Researcher: The target is a DUF3791 domain-containing protein from Parabacteroides: MSDAEYNNMTPQQMEFAVFCVMCVAEELQKPATEIYDLMMQNRVLQDYIVEFYDVLHTQSREYIVEDIINLMKENQIL

The starting antibody Fv is: VH: QVQLVQSGAEVKKPGSSVKVSCKASGGSFLSLIIHWVRQAPGQGLEYLGYIFARIDVINYNEKFKGRVTITADKSTSTAYMELSSLRSEDTAVYYCARLPPIVSLDDNAYWGQGTMVTVSS VL: DVVMTQSPLSLPVTLGQPASISCRSSQSHVDTDGNNYLYWFQQRPGQSPRRLIYKVSNRDSGVPDRFSGSGSGTDFTLKISRVEAEDVGVYYCMQMNKMLATFGQGTKLEIK

Modelled complex:
Amino acid sequence: MSDAEYNNMTPQQMEFAVFCVMCVAEELQKPATEIYDLMMQNRVLQDYIVEFYDVLHTQSREYIVEDIINLMKENQIL
Amino acid sequence: QVQLVQSGAEVKKPGSSVKVSCKASGGSFLSLIIHWVRQAPGQGLEYLGYIFARIDVINYNEKFKGRVTITADKSTSTAYMELSSLRSEDTAVYYCARLPPIVSLDDNAYWGQGTMVTVSS
Amino acid sequence: DVVMTQSPLSLPVTLGQPASISCRSSQSHVDTDGNNYLYWFQQRPGQSPRRLIYKVSNRDSGVPDRFSGSGSGTDFTLKISRVEAEDVGVYYCMQMNKMLATFGQGTKLEIK
């Protein structure tokens, strides 16, 4: 994530991004740093989780974790 | 590779509506943001809006809000753009396109072949 | 709202000579990080647009190395080092902001 992208996040978007990383890491039983690196490298964090925060953050934990995992699998990230 | 195949040319009367389809093949439709762009004869590109069917997000260029309706059918991997209350200045080639990808192993852009819509009395 | 302004709108060029097309964005904060979603498209007569350059300076696959993009902030440039006959067409800059695209007016490149 570029410095400008990072600096343009609201505190709420950042909190949600951390939540998604932690929850996906827990579900997959992988280190959070590994999941973070995958999401950043493949722009899942920036272009999906943060970009569509307004829609995504209203979903249940179970829904969003499954959705993100499926998106990553569909794009051969997992 | 993803391909975007559009419906055929249409001739319409002023005041009517047109619905153009855009079928995605060779990839995951739900991973695509489908953008709609038009081009009047001899003119530049004009942006209409987009749909992201995965999460049902639809956004329009404010200029066309109220006349343009963008939808998708996930079961057929097809996006649609409908323009209502047609006028002669709506005569244009209408394109669907994948511009920047949302999530991708590569950063490819794809344009459909275009759909000519002619509005004449 | 973002406005993209291209200059010139018409660009007659002699074969083998360089060409330069300018694109200016009305909003500087979108253009300050060098990772701007600024794109260049080529549209040959009778064809759909084709992306040439993504994210300011990266050439798409199959784009000749005589095409280069540069810029930062609000000002961006597409350069063709040696114009060839196949380069005839209209060139558009485009910027993405919150997934909405804004196109410049286009620059028609013609051979003198």
């Amino acid at each position: 994530m570029s410095d400008a992208e990072y600096n343009n996040m609201t505190p709420q978007q950042m909190e949600f991004a951390v939540f998604c990383v932690m929850c996906v890491a827990e579900e997959l039983q992988k280190p959070a740093t590994e999941i973070y690196d995958l999401m950043m490298q493949n722009r899942v964090l920036q272009d999906y989780i943060v970009e569509f925060y307004d829609v995504l953050h209203t979903q249940s934990r179970e829904y969003i974790v499954e959705d993100i995992i499926n998106l990553m699998k569909e794009n051969q990230i997992l | 590779q993803v391909q975007l195949v559009q419906s055929g040319a249409e001739v319409k009367k002023p005041g009517s509506s047109v619905k153009v389809s855009c079928k995605a093949s060779g990839g995951s439709f739900l991973s695509l943001i489908i953008h709609w762009v038009r081009q009047a004869p001899g003119q530049g590109l004009e942006y209409l809006g987009y749909i992201f069917a995965r999460i049902d997000v639809i956004n329009y260029n404010e200029k066309f809000k109220g006349r343009v309706t963008i939808t998708a059918d996930k079961s057929t991997s097809t996006a649609y753009m409908e323009l209502s209350s047609l006028r002669s200045e709506d005569t244009a080639v209408y394109y669907c396109a994948r511009l920047p990808p949302i999530v991708s192993l590569d950063d490819n852009a794809y344009w459909g072949q275009g759909t000519m819509v002619t509005v004449s009395s | 709202d973002v406005v993209m302004t291209q200059s010139p709108l018409s660009l007659p060029v002699t074969l083998g000579q360089p060409a330069s097309i300018s694109c200016r964005s009305s909003q500087s904060h979108v253009d300050t990080d060098g990772n701007n979603y600024l794109y260049w498209f080529q549209q040959r007569p009778g064809q759909s647009p084709r992306r040439l350059i993504y994210k300011v300076s990266n050439r798409d696959s199959g784009v000749p190395d005589r095409f280069s993009g540069s810029g930062s902030g609000t000002d961006f440039t597409l350069k063709i080092s040696r114009v060839e006959a196949e380069d005839v067409g209209v060139y558009y800059c485009m910027q993405m902001n919150k997934m909405l695209a804004t196109f410049g007016q286009g620059t028609k490149l013609e051979i003198k």

With each chain numbered sequentially, how does it sit?

Modeller: All structures and binding effects here are computed, with no experimental test. Heavy Ile33, Phe52, Ile55, Val57 and Ile102 gather around an aromatic patch, target Tyr48 and Phe52. Heavy Arg54 pairs with target Asp67 and Glu74, while the light chain lies by target Arg43.

Researcher: What about heavy F52W?

Modeller: This phenylalanine rests against target Tyr48 and Phe52. Tryptophan is predicted to weaken binding greatly. No reliable pose emerges, perhaps because the larger ring cannot fit.

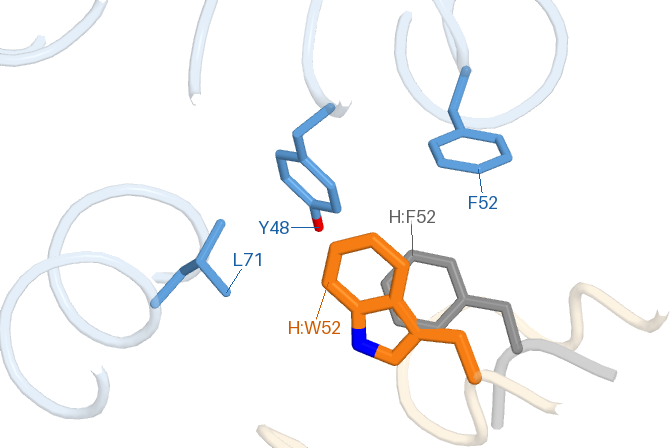
Heavy F52W, with the old side chain gray, the new one orange, and target Tyr48, Phe52 and Leu71 blue. Each close-up shows one of several predicted models, with close polar atoms joined by dashes; the text goes by what most predictions agree on, which may be fewer bonds.

Researcher: And light N35H?

Modeller: The asparagine grazes target Ser2. The mutation is predicted to strengthen binding and joins the parent sequence. Histidine makes no lasting contact, so the contacts leave the gain unexplained.

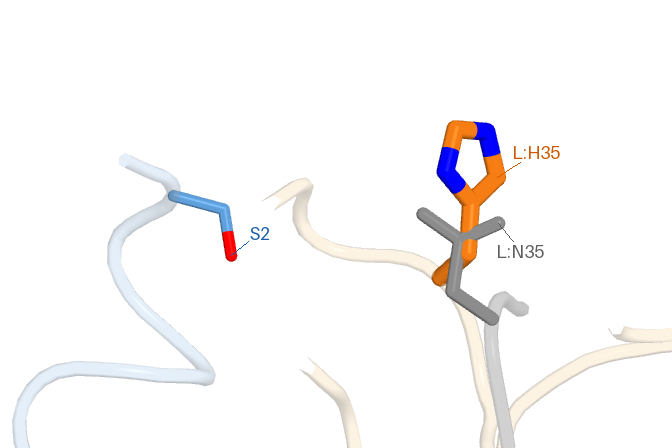
Light N35H with target Ser2.

Researcher: What does heavy I102V do?

Modeller: The isoleucine lies against target Asp47 and Tyr48. Shortening it is predicted to weaken binding. Valine loses both contacts, probably for lack of reach, and the pose shifts, breaking heavy Ser31's hydrogen bond to target Asn75.

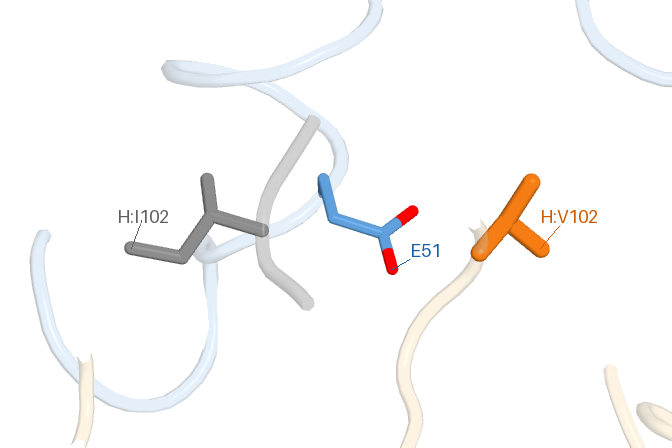
Heavy I102V with target Glu51, the old binder overlaid on the new pose.

Researcher: And heavy R54G?

Modeller: Besides its salt bridges, the arginine presses on target Tyr48 and Leu71 and hydrogen-bonds to the Asp67 backbone. Glycine is predicted to weaken binding sharply. The pose becomes uncertain, plausibly because charge pairing and packing vanish together.

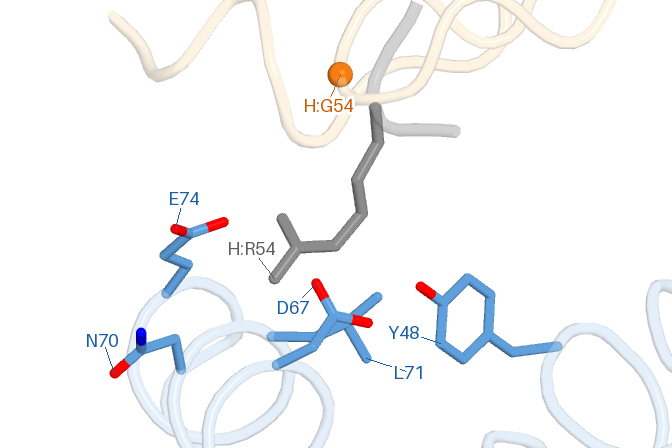
Heavy R54G overlaid on the earlier pose, with target Asp67 and Glu74.

Researcher: Suppose heavy R54M comes with light H29L and M99R?

Modeller: Heavy Arg54 sits as before, light His29 has no steady partner, and light Met99 meets target Asp47 and Glu51. Together they are predicted to weaken binding greatly, with no dependable pose. Methionine cannot replace the salt bridges, though any of these mutations could contribute.

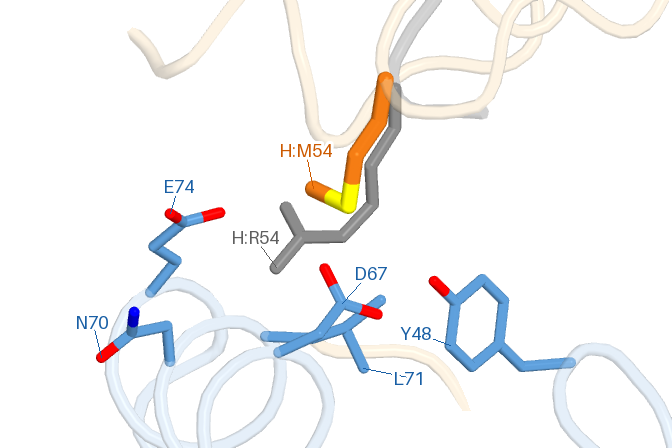
Heavy R54M overlaid on the earlier pose, with target Asp67 and Glu74.

Researcher: How about heavy F52L and I102P with light T32S?

Modeller: Heavy Phe52 covers the aromatic patch, heavy Ile102 meets target Asp47 and Tyr48, and light Thr32 brushes target Gln46. This variant is predicted to weaken binding. In a shifted pose, leucine keeps target Phe52, proline keeps Asp47, and serine holds nothing. Reduced packing on target Tyr48 may be the cost.

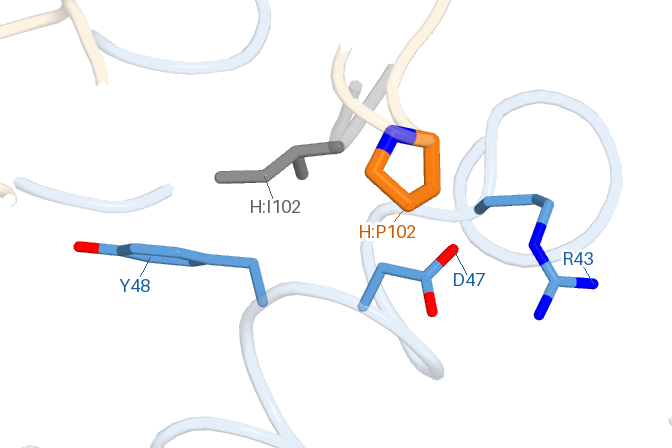
Heavy I102P with target Arg43, Asp47 and Tyr48.

Researcher: And heavy Y50I and V103T with light G34H?

Modeller: Heavy Tyr50 skims target Phe52, heavy Val103 nestles against target Val44, Asn75 and Ile77, and light Gly34 has no stable contact. The set is predicted to weaken binding and gives no trustworthy pose. Threonine's hydroxyl may suit that largely nonpolar spot poorly, but its effect is not isolated.

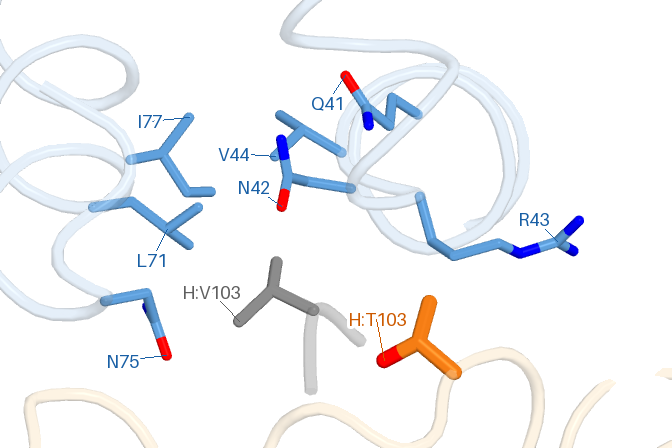
Heavy V103T overlaid on the earlier pose, with target Val44, Asn75 and Ile77.

Researcher: What about heavy V103Q alone?

Modeller: The valine occupies that same spot by target Val44 and Ile77. Glutamine is predicted to weaken binding severely. No convincing pose remains, suggesting that a longer, polar side chain is hard to bury there.

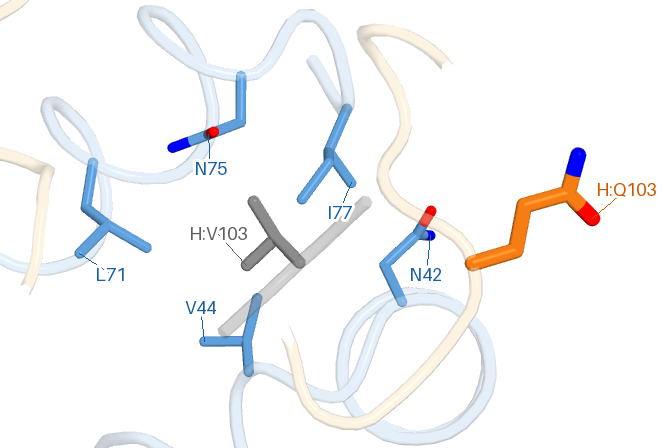
Heavy V103Q overlaid on the earlier pose, with target Val44, Leu71 and Ile77.

Researcher: And heavy I102Y?

Modeller: Replacing the isoleucine on target Asp47 and Tyr48 with tyrosine is predicted to weaken binding greatly. The pose is unresolved. Since valine also falls short, the site seems to prefer isoleucine's size and shape.

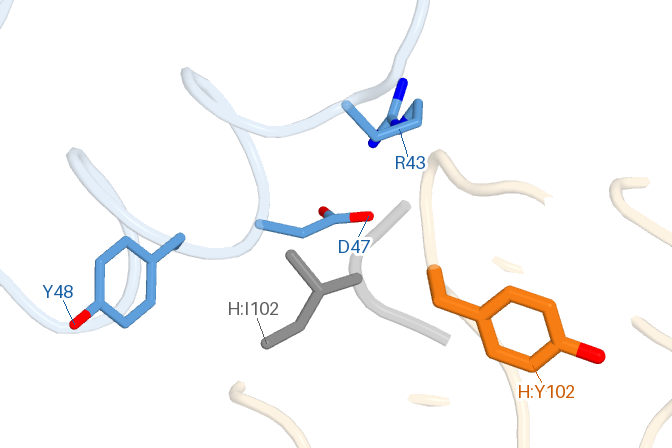
Heavy I102Y overlaid on the earlier pose, with target Asp47 and Tyr48.

Researcher: What does heavy Y50I do by itself?

Modeller: The tyrosine skims target Phe52. Isoleucine is predicted to weaken binding sharply, leaving no reliable pose. So faint a contact hardly explains that, though the ring may support neighboring loops. The earlier combination suffers less, so its other mutations may partly compensate.

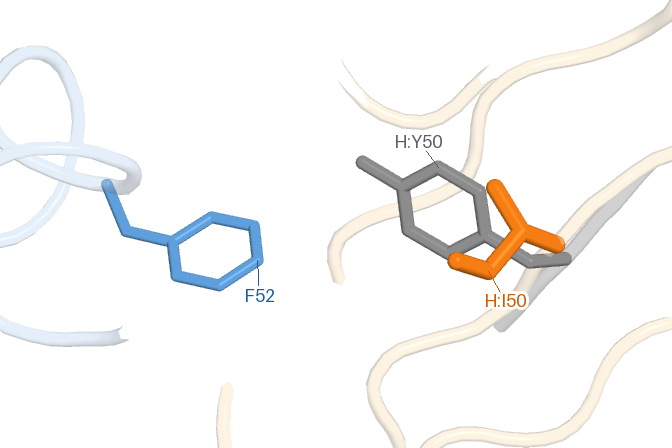
Heavy Y50I overlaid on the earlier pose, with target Phe52.

Researcher: And light D31F?

Modeller: In the parent sequence, this aspartate forms a salt bridge with target Arg43. The swap is predicted to weaken binding. Phenylalanine merely grazes target Glu5, and the lost charge pair probably outweighs new packing between heavy Leu105 and target Asn75.

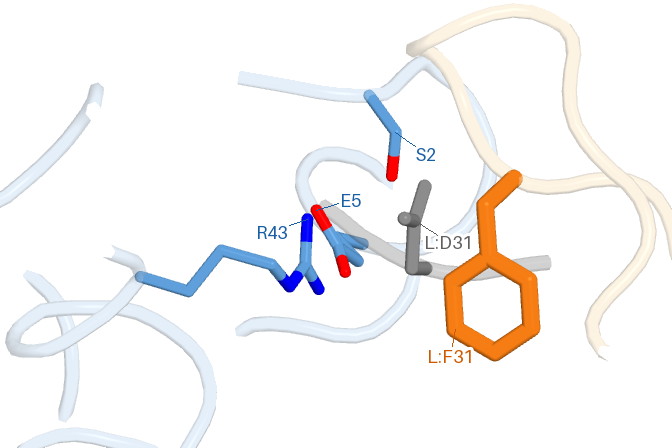
Light D31F with target Glu5 and Arg43.

Researcher: How do heavy S31N, P100V and L105R fare?

Modeller: The serine hydrogen-bonds to target Glu74 and Asn75, while the other two lack steady contacts. This variant is predicted to strengthen binding and becomes the parent sequence. The pose shifts: asparagine keeps Glu74, valine stays free, arginine bonds to the target Gln76 backbone, and heavy Ile102 loses its packing on target Tyr48. Arginine's reach may help, but no single mutation can take credit.

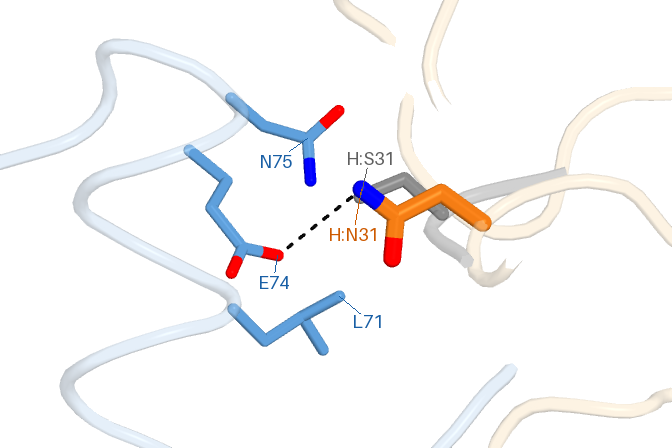
Heavy S31N with target Glu74 and Asn75.

Researcher: What about heavy R54G in this background?

Modeller: The arginine has its earlier contacts plus a hydrogen bond to target Tyr48. Removing it is again predicted to weaken binding greatly. No clear pose survives, consistent with an anchoring role.

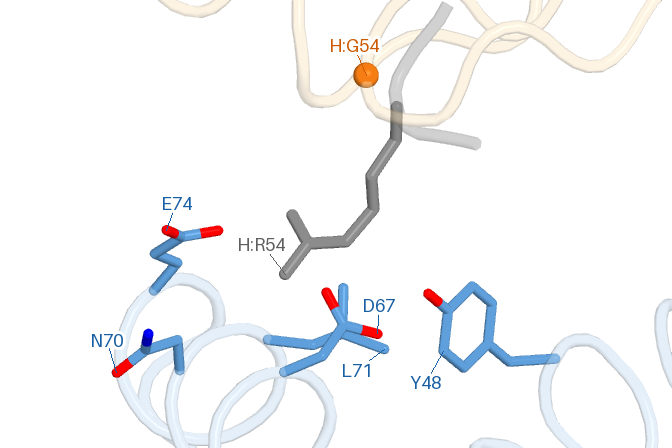
Heavy R54G overlaid on the earlier pose, with target Tyr48, Asp67 and Glu74.

Researcher: And heavy I55Y?

Modeller: The isoleucine sits on target Tyr48 and Phe52. Tyrosine is predicted to weaken binding severely. In a shifted pose it meets target Val55, Leu56, Gln59 and Tyr63 and hydrogen-bonds to Tyr63 and Asp67. Meanwhile heavy Arg54 loses target Tyr48 and Leu71, so the new contacts apparently displace more valuable ones.

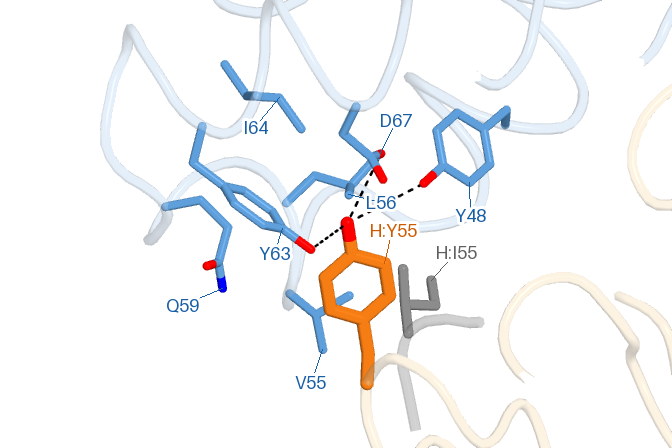
Heavy I55Y with target Tyr48, Val55, Tyr63 and Asp67.

Researcher: What happens with light Y37L?

Modeller: The tyrosine hydrogen-bonds to target Arg43. Leucine is predicted to strengthen binding and enters the parent sequence. It has no persistent target contact, and hydrogen bonds from heavy Asn31 to target Glu74 and heavy Arg54 to target Tyr48 disappear. These losses do not explain the gain.

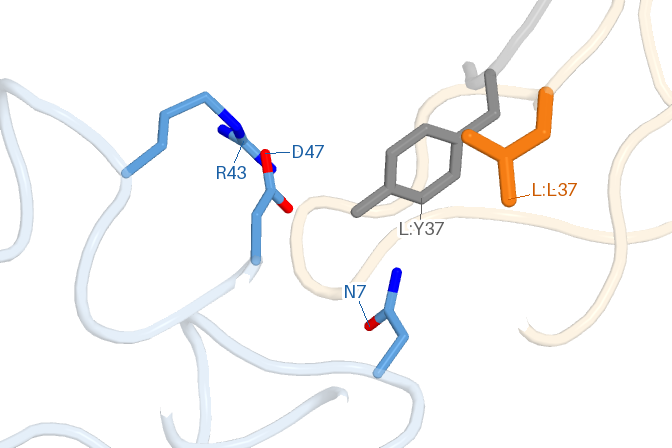
Light Y37L with target Asn7, Arg43 and Asp47.

Researcher: And heavy N31D, I102V and R105L?

Modeller: The asparagine now brushes target Leu71, Glu74 and Asn75, the isoleucine skims target Arg43, Asp47 and the aromatic patch, and the arginine has no steady partner. The combination is predicted to weaken binding. Valine meets target Tyr48, leucine grazes Asn75, and aspartate bonds to Asn75 but lies near Glu74. Repulsion between those acids is one possible cause.

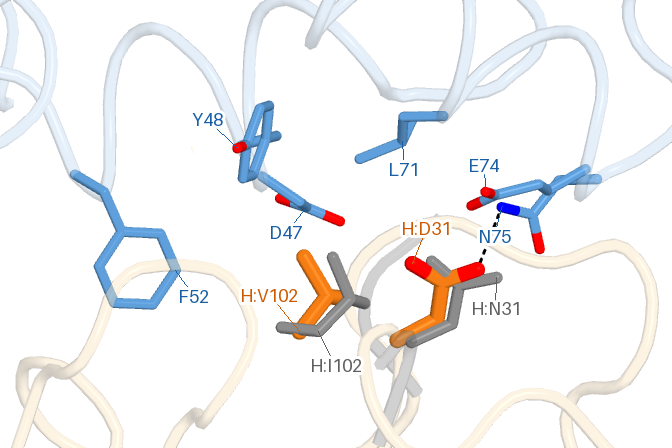
Heavy I102V and N31D with target Tyr48, Glu74 and Asn75.

Researcher: How about heavy N31S with light T32S and D33N?

Modeller: Heavy Asn31 has those same faint contacts, light Thr32 rests on target Gln46, and light Asp33 pairs with target Arg43. These mutations are predicted to weaken binding greatly. Light Ser32 gains hydrogen bonds to target Glu5, Arg43 and Gln46, but heavy Ser31 holds nothing and light Asn33 only grazes target Glu5 and Arg43. Losing the salt bridge may matter, as may heavy Ile33's lost packing on target Phe52.

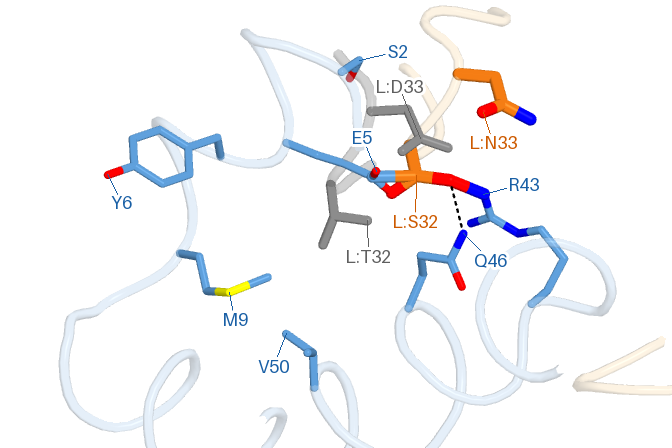
Light T32S and D33N with target Glu5, Arg43 and Gln46.

Researcher: Which design ranks highest overall?

Modeller: The one carrying heavy S31N, P100V and L105R with light N35H and Y37L. Together these are predicted to strengthen binding greatly over the start, with a confidently modelled interface: VH: QVQLVQSGAEVKKPGSSVKVSCKASGGSFLNLIIHWVRQAPGQGLEYLGYIFARIDVINYNEKFKGRVTITADKSTSTAYMELSSLRSEDTAVYYCARLVPIVSRDDNAYWGQGTMVTVSS VL: DVVMTQSPLSLPVTLGQPASISCRSSQSHVDTDGHNLLYWFQQRPGQSPRRLIYKVSNRDSGVPDRFSGSGSGTDFTLKISRVEAEDVGVYYCMQMNKMLATFGQGTKLEIK

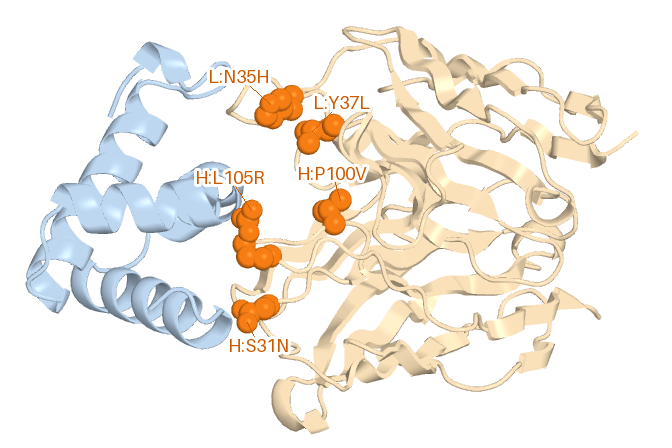
The whole final complex, target pale blue and binder pale orange, with side chains that differ from the start as orange spheres.

Researcher: What does this target want from a binder?

Modeller: The predictions favor close nonpolar packing over target Tyr48 and Phe52 from heavy Ile33, Phe52, Ile55 and Val57, with heavy Arg54 bridging target Asp67 and Glu74. They favor small, nonpolar heavy Val103 against target Val44 and Leu71, and acidic light Asp31 and Asp33 around target Arg43. Heavy Tyr50 and Ile102 appear worth keeping despite faint contacts. They argue against larger rings at heavy positions 52, 55 and 102, polar residues at heavy 103, and giving up salt bridges, even when new contacts appear in exchange.